Biochemist: The target is a bacterial DUF1036 domain-containing protein: MQLHFRNSYGPRIWVAIMYYDTGCNSYGSPWATRGWWAIDYGTSAYVLNTNNRYAYFYAEAADGAVWAGPYGPIYVPQSAFSLCENIGQTGARIVGLREVYIPSDSHTVNLVP

The starting minibinder is: QSLFERVDRAFLRNLRGKGFSLMFMPQEDESGERKPAAYVKLADDARLSPEDKARAIRFLEWLIAEFRRRDGLPESIANLEAALAAVRAQ

Backbone model:
């Protein structure tokens, strides 16, 4: 199942995800984190191919808008990252995640106001 | 209300640098029902001050109570209880 994000909001959006990865089990959970995808208005980014119907994300826009939720939390570095156990880097921010349900072989989360 | 809206994020960040980490989200049980789940780790070389240890104990006790109230996955409750015991034993 493929997951995409589309910027239907306006200013550039940066997206980070938490996704199912059993390769991370040796670090204490089957969850990995990855960021950042920079997504300009009217464009989409392919971010994930997964066998789990549930994935999680955090997003922030250049104007300060935030898409966050109740799950995680995860640590998000300023630079690009790919981590098991959400260990993060020193000084990384802690953010809450929104859940995404992936109902079909390809799904797009449409980021709107 | 989300559990994360009630969580002290600065506290979790501080403990992460000292070898304690925690992450939680829903997971499906064997019947397909979505229930609270958690993943917690205390590193073998964790360095918790007496103050941080006391705060971690209070936080874990609160979280276990919340998971029980919300019918959280038994495996997650057991893992949280094991983490609590490990913190107490430091």
């Amino acid at each position: 199942m493929q997951l995409h994000f589309r910027n239907s909001y306006g200013p550039r959006i940066w997206v980070a995800i938490m996704y199912y990865d059993t390769g991370c089990n040796s670090y204490g959970s089957p969850w990995a984190t990855r960021g950042w995808w920079a997504i300009d208005y009217g464009t989409s980014a392919y971010v994930l191919n997964t066998n789990n119907r549930y994935a999680y994300f955090y997003a922030e826009a250049a104007d300060g808008a935030v898409w966050a939720g109740p799950y995680g939390p995860i640590y998000v570095p300023q630079s690009a990252f790919s981590l098991c156990e959400n260990i993060g880097q020193t000084g990384a921010r802690i953010v809450g995640l929104r859940e995404v349900y992936i109902p079909s072989d390809s799904h797009t989360v449409n980021l709107v106001p | 209300q989300s559990l994360f809206e009630r969580v002290d994020r600065a506290f979790l960040r501080n403990l992460r640098g000292k070898g304690f980490s925690l992450m939680f989200m829903p997971q499906e049980d064997e019947s397909g029902e979505r229930k609270p789940a958690a993943y917690v780790k205390l590193a073998d070389d964790a360095r918790l001050s007496p103050e941080d240890k006391a705060r971690a104990i209070r936080f874990l006790e609160w979280l276990i109570a919340e998971f029980r109230r919300r019918d959280g996955l038994p495996e997650s409750i057991a893992n949280l209880e094991a983490a609590l015991a490990a913190v107490r034993a430091q």

Structural biologist: All structures and binding outcomes here are computed predictions, not measurements.

Biochemist: The first round is R34Y+Y39F, in binder strand 2. R34 touches target Y54, hydrogen-bonds to Y56 and forms a salt bridge with E99; Y39 rests on target S29, P30 and W31. How does the variant compare with the start?

Structural biologist: Its predicted affinity falls far short. No reliable binding arrangement emerges, so I cannot apportion blame.

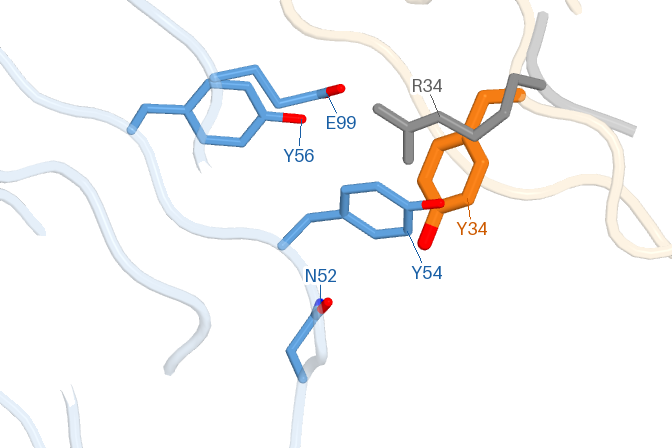
R34Y overlaid on the earlier pose, with the old side chain gray, the new orange, and target Y54, Y56 and E99 blue. Here and below, any dashes link polar atoms that lie close in one sampled model; the text goes by what most predictions agree on, which may be fewer bonds.

Biochemist: M25W replaces a strand 1 methionine nestled against target M18, W31 and Y56. Stronger, weaker or unchanged?

Structural biologist: Much weaker, by prediction, with no convincing docking. Tryptophan is probably too bulky for a space that suits flexible methionine.

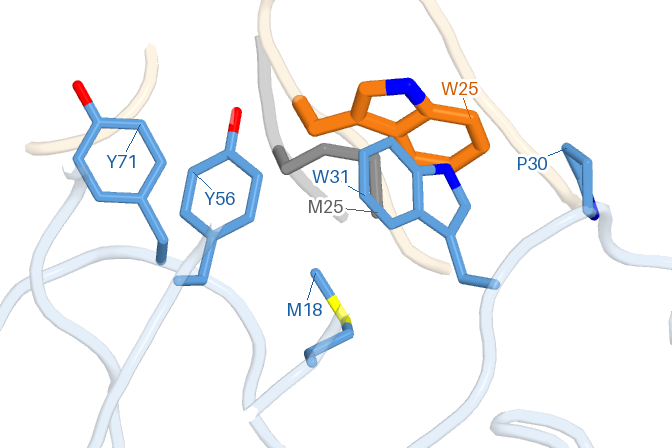
M25W amid target M18, W31 and Y56.

Biochemist: L22I changes a strand 1 leucine that grazes target P73. Is it worth synthesizing for tighter binding?

Structural biologist: Likely yes: predicted binding improves, making this the baseline. Isoleucine only brushes target G72 and P73, so contacts don't explain the gain. Its beta-branched shape may steady the strand.

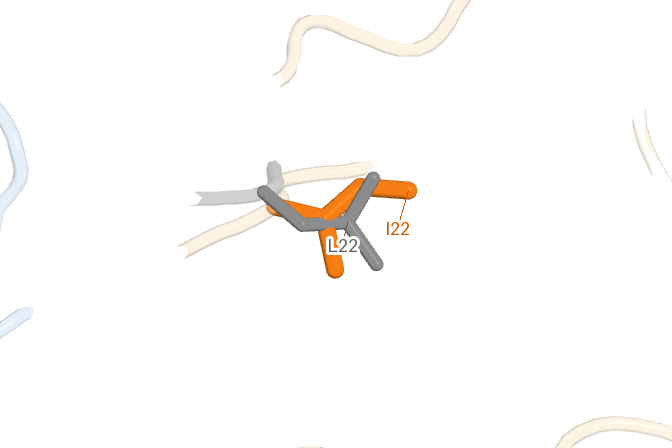
L22I on the binder.

Biochemist: Y39L removes the ring lying on target S29, P30 and W31. How does it compare with the baseline?

Structural biologist: It is predicted to fall far below, without settling into a dependable pose. Leucine may be a poor replacement for that flat aromatic face.

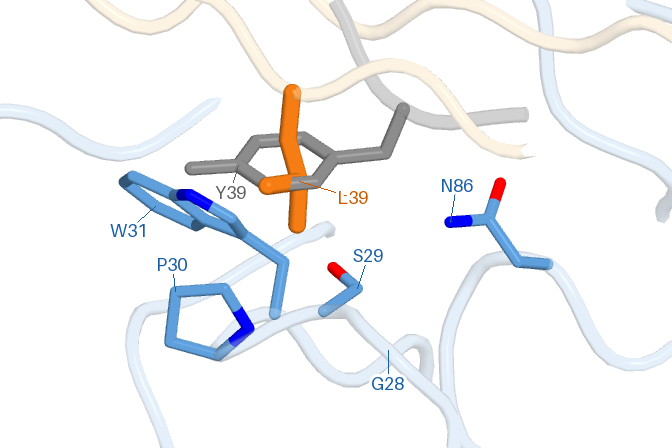
Y39L beside target S29, P30 and W31.

Biochemist: E75L alters a helix 3 glutamate that scarcely reaches target N25 and P30. Which bin: stronger, weaker or no change?

Structural biologist: Stronger in the predictions, so it carries forward. Leucine sits against target P30, whose nonpolar ring plausibly prefers it to a charge. Binder M23 and E28 also gain contacts with target I87 and Y54, respectively.

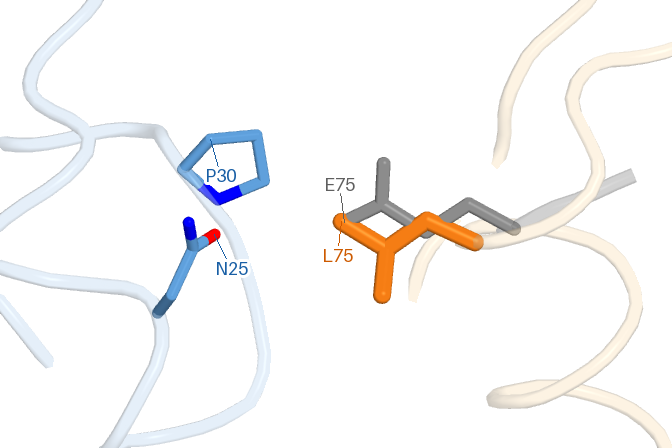
E75L near target N25 and P30.

Biochemist: F4I swaps a binder loop residue now resting on target Y71. Is it worth making?

Structural biologist: Probably not; modelled binding looks unchanged. Isoleucine covers target P70 and Y71, suggesting that a ring is unnecessary here. The baseline keeps F4.

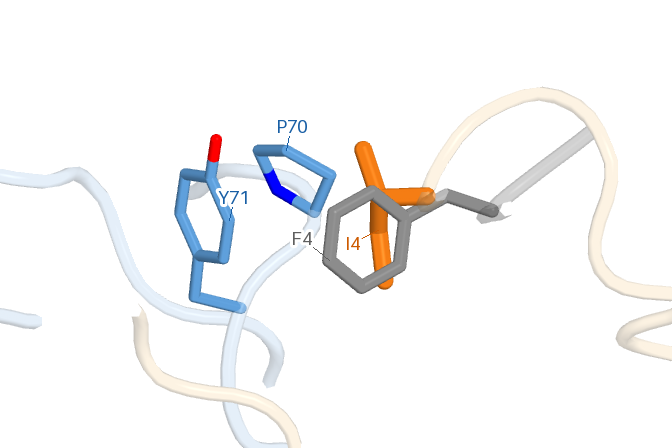
F4I beside target P70 and Y71.

Biochemist: In R9E+Y39Q, helix 1's R9 skims target P70, while Y39 covers target S29, P30 and W31. How does the pair measure up?

Structural biologist: Far below the baseline in predicted affinity, with no trustworthy pose. Losing the ring could explain that, though the charge reversal may contribute.

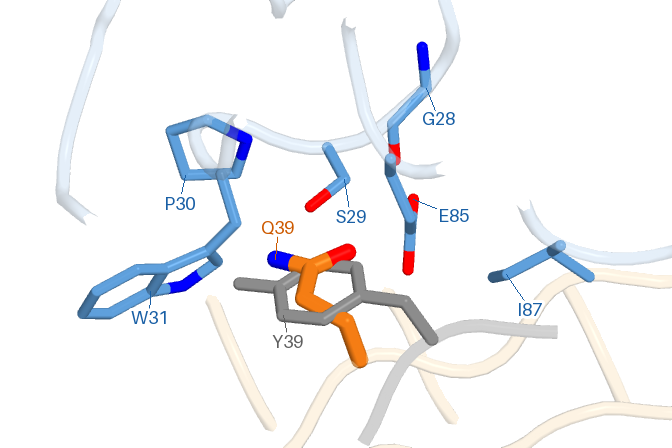
Y39Q near target S29, P30 and W31.

Biochemist: F24M+P26H lies in strand 1. F24 bonds backbone to backbone with target G72; P26 touches target Y71 and hydrogen-bonds through its backbone to Y56. Stronger, weaker or the same?

Structural biologist: Stronger, as computed, and both join the baseline. Those contacts persist, and H26 adds a hydrogen bond to target E99, although binder L75 loses its packing on target P30. The new bond may help, but neither substitution is tested alone.

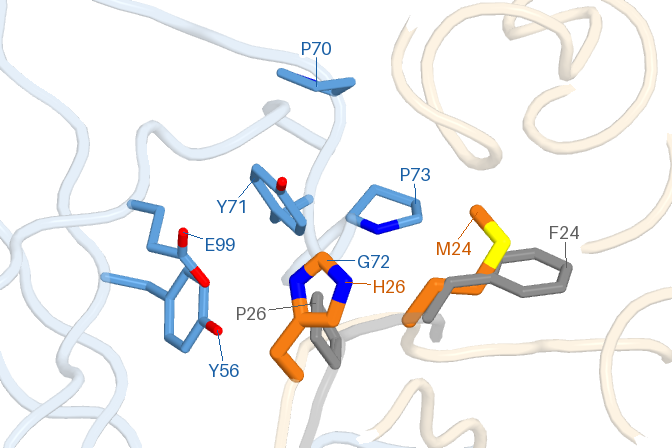
F24M+P26H with target Y56, Y71, G72 and E99.

Biochemist: Next is R16K+Q27E. Helix 1's R16 hydrogen-bonds to target N86 and Q89 and touches I94; strand 1's Q27 meets target Y20 and hydrogen-bonds to W31. Does it merit synthesis?

Structural biologist: No, expected binding is far worse. K16 has no lasting contact, and E27 keeps target W31 but loses Y20. Either loss might matter.

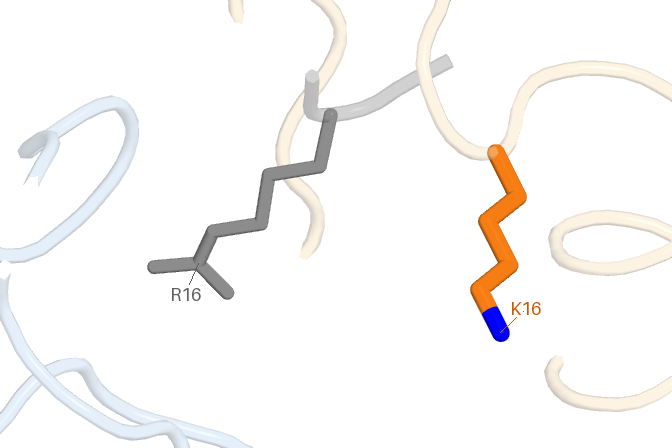
R16K, with the old binder overlaid on the new pose.

Biochemist: I22A trims the residue brushing target G72 and P73. How does it compare?

Structural biologist: It trails far behind in the predictions. Alanine brushes the same residues, but binder R9 and R16 lose hydrogen bonds to the target backbone. That fits an indirect role for isoleucine in supporting the fold.

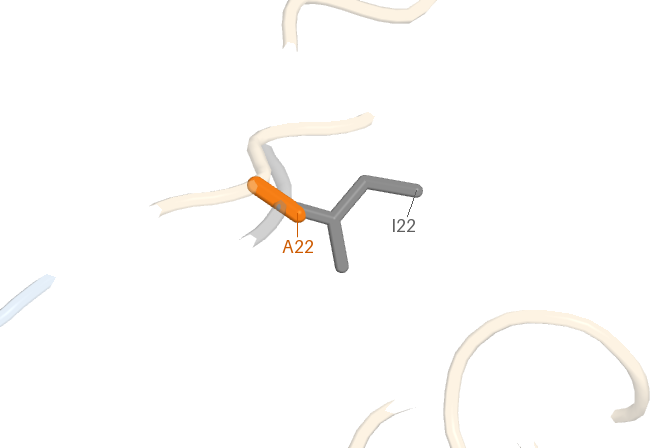
I22A on the binder.

Biochemist: In R13W+E28D, helix 1's R13 hardly meets target I94. Strand 1's E28 touches target Y54 and holds R53 by a salt bridge and a bond to its backbone. Which bin?

Structural biologist: Weaker, by prediction. W13 lies against target P73, I94 and G96. D28 keeps the salt bridge and hydrogen-bonds to target Y54, but loses the packing and backbone bond. Aspartate may be too short, though tryptophan could also be responsible.

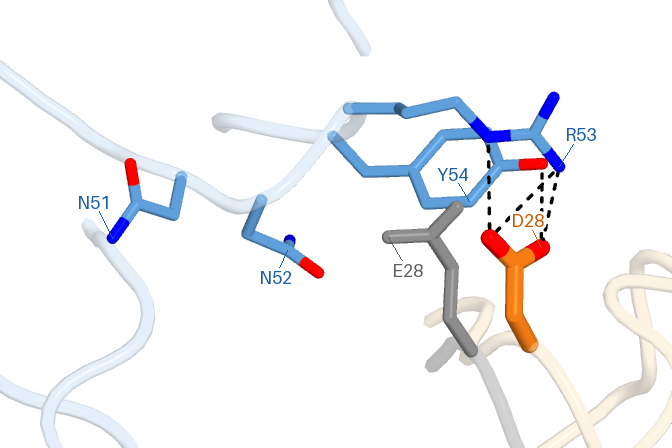
E28D beside target R53 and Y54.

Biochemist: M24V+R34H changes the methionine paired with target G72 and the arginine contacting target Y54 and E99. Worth synthesizing?

Structural biologist: No, it is predicted to bind much worse. V24 retains the backbone bond and adds target Y71; H34 keeps target Y54 but loses the E99 salt bridge. Shorter, mostly neutral histidine is a plausible culprit.

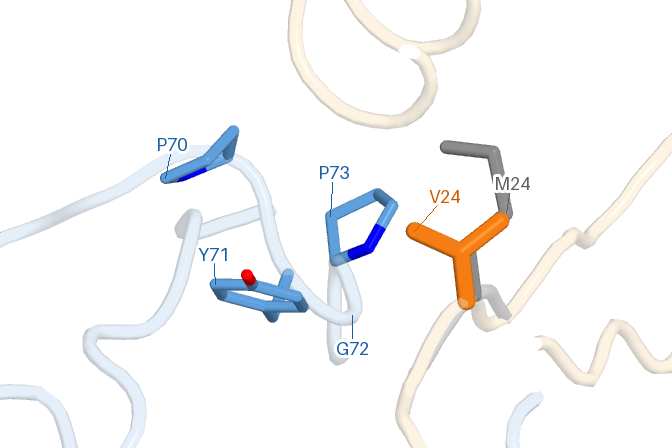
M24V near target Y71 and G72.

Biochemist: R9E+R34Q replaces R9, now bonded to target P70's backbone, and R34, on target Y54 and E99. How does it stand against the baseline?

Structural biologist: Its computed affinity falls far short. E9 merely grazes target G69 and P70, while Q34 hydrogen-bonds to target Y54 without bridging to E99. Both losses probably cost something.

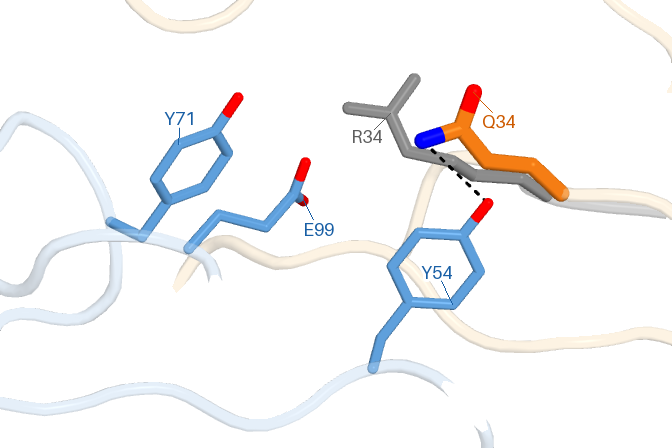
R34Q with target Y54, Y71 and E99.

Biochemist: In M23F+Y39F, strand 1's M23 touches target I87, and Y39 touches target S29, P30, W31 and I87. Stronger, weaker or unchanged?

Structural biologist: Weaker, as modelled. F23 shifts to target S29, W31 and G72, while F39 keeps all but I87. The added bulk or the missing hydroxyl could be responsible.

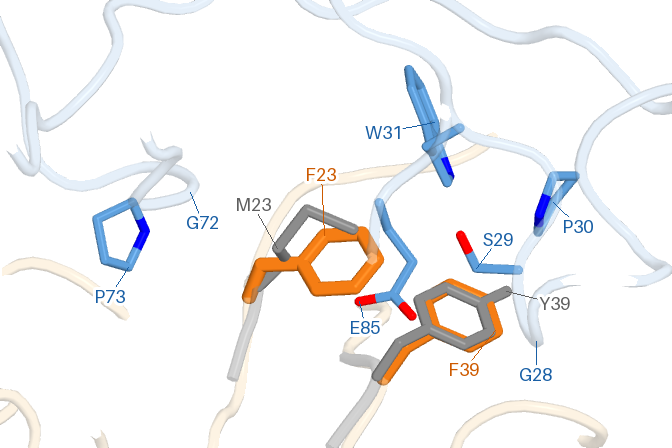
M23F+Y39F near target S29, P30, W31 and G72.

Biochemist: R13Y+R16L replaces R13, just reaching target I94, and R16, engaging target N86, Q89 and I94. Is it worth making?

Structural biologist: Probably not; predicted binding is about level, so the baseline stays. Both new residues contact target I94, and Y13 adds target P73. Nonpolar packing may offset the lost hydrogen bonds.

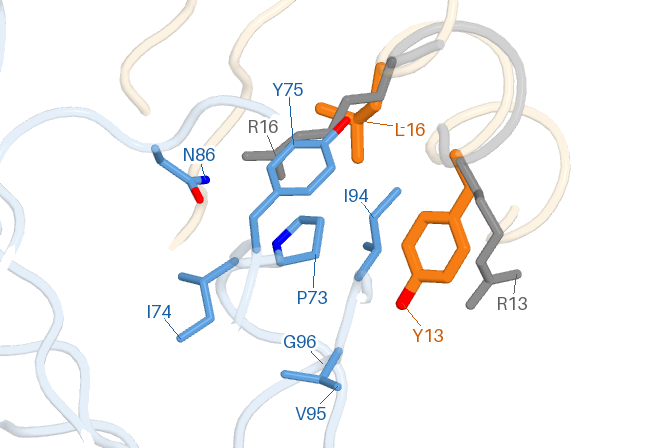
R13Y+R16L with target P73, N86 and I94.

Biochemist: R9M+R16N changes the arginine on target P70 and the one on target N86, Q89 and I94. How does it compare?

Structural biologist: It is predicted to outperform the baseline, and replaces it. M9 lies across target P70 and P73; N16 hydrogen-bonds to the target backbone at N86 and G88 and retains I94. Methionine plausibly suits the prolines and asparagine the loop backbone, though their contributions cannot be separated.

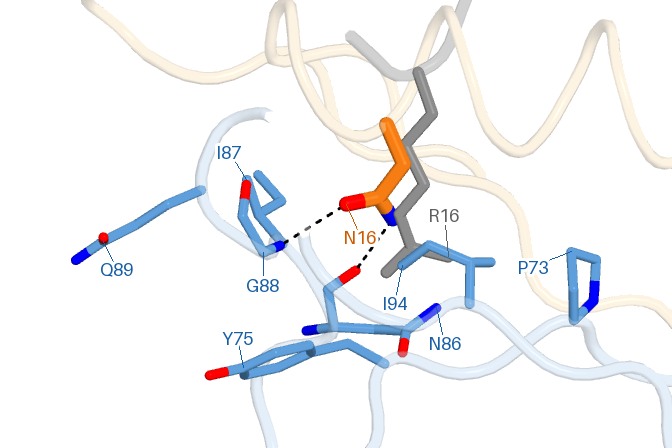
R16N beside target N86, G88 and I94.

Biochemist: A43F enlarges a binder loop residue at the fringe of target I87. Which bin?

Structural biologist: Weaker in the predictions. Phenylalanine does settle on I87, but binder M23 loses target I74, so the bulk may disturb neighboring packing.

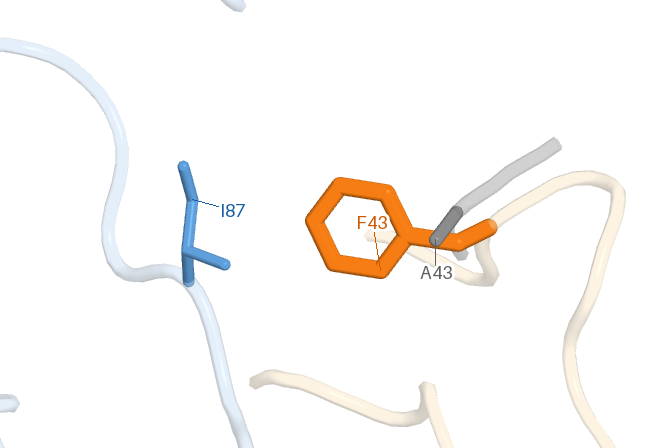
A43F near target I87.

Biochemist: Q27V+Y39F alters the glutamine on target Y20 and W31 and the tyrosine on target S29, P30 and W31. Worth synthesizing?

Structural biologist: No, expected binding is worse. F39 keeps its contacts, whereas V27 loses target Y20 and the hydrogen bond to W31. That suggests valine is costly, without clearing phenylalanine.

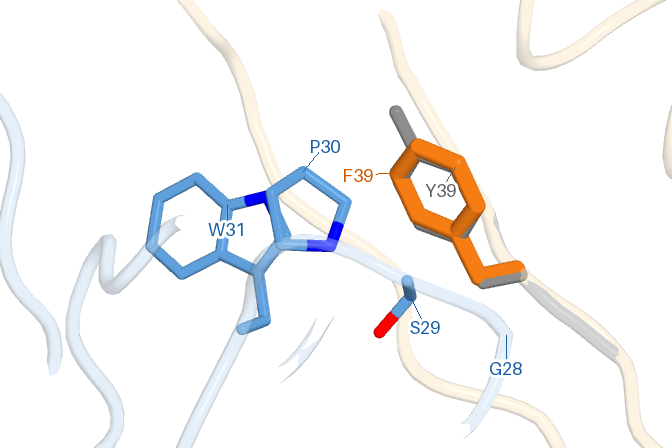
Y39F with target S29, P30 and W31.

Biochemist: Y39S shrinks that tyrosine on target S29, P30 and W31. How does it measure up?

Structural biologist: It falls short in predicted affinity. Serine hydrogen-bonds to target S29, which apparently cannot make up for the ring's packing.

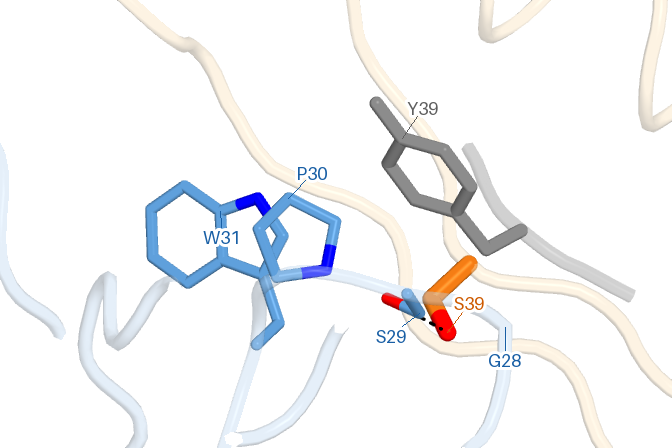
Y39S beside target S29, P30 and W31.

Biochemist: Which design is best overall?

Structural biologist: The one carrying R9M+R16N+L22I+F24M+P26H+E75L, predicted to bind far better than the start, with a confidently modelled interface: QSLFERVDMAFLRNLNGKGFSIMMMHQEDESGERKPAAYVKLADDARLSPEDKARAIRFLEWLIAEFRRRDGLPLSIANLEAALAAVRAQ

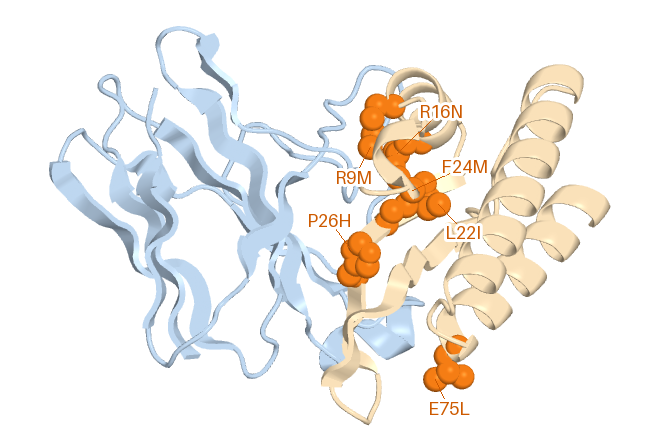
The final complex, with the target pale blue, the binder pale orange and substituted side chains as orange spheres.

Biochemist: What does this target want from a binder?

Structural biologist: The predictions favor a strand whose backbone bonds to target G72 and Y56, seemingly supported by isoleucine at binder position 22. Along it, flexible M25 fits against target M18, W31 and Y56, while polar H26, Q27 and E28 engage target E99, W31 and R53, respectively. On strand 2, they favor long, positive R34 for target E99 and aromatic Y39 for target S29, P30 and W31.

Around that core, they favor nonpolar side chains at binder positions 9 and 75 and asparagine at 16. The clearest things to avoid are alanine at 22, large rings at 25 or 43, and losing the ring at 39. Glutamate at 9 and replacing R34 also look unfavorable, though that evidence comes only from paired substitutions.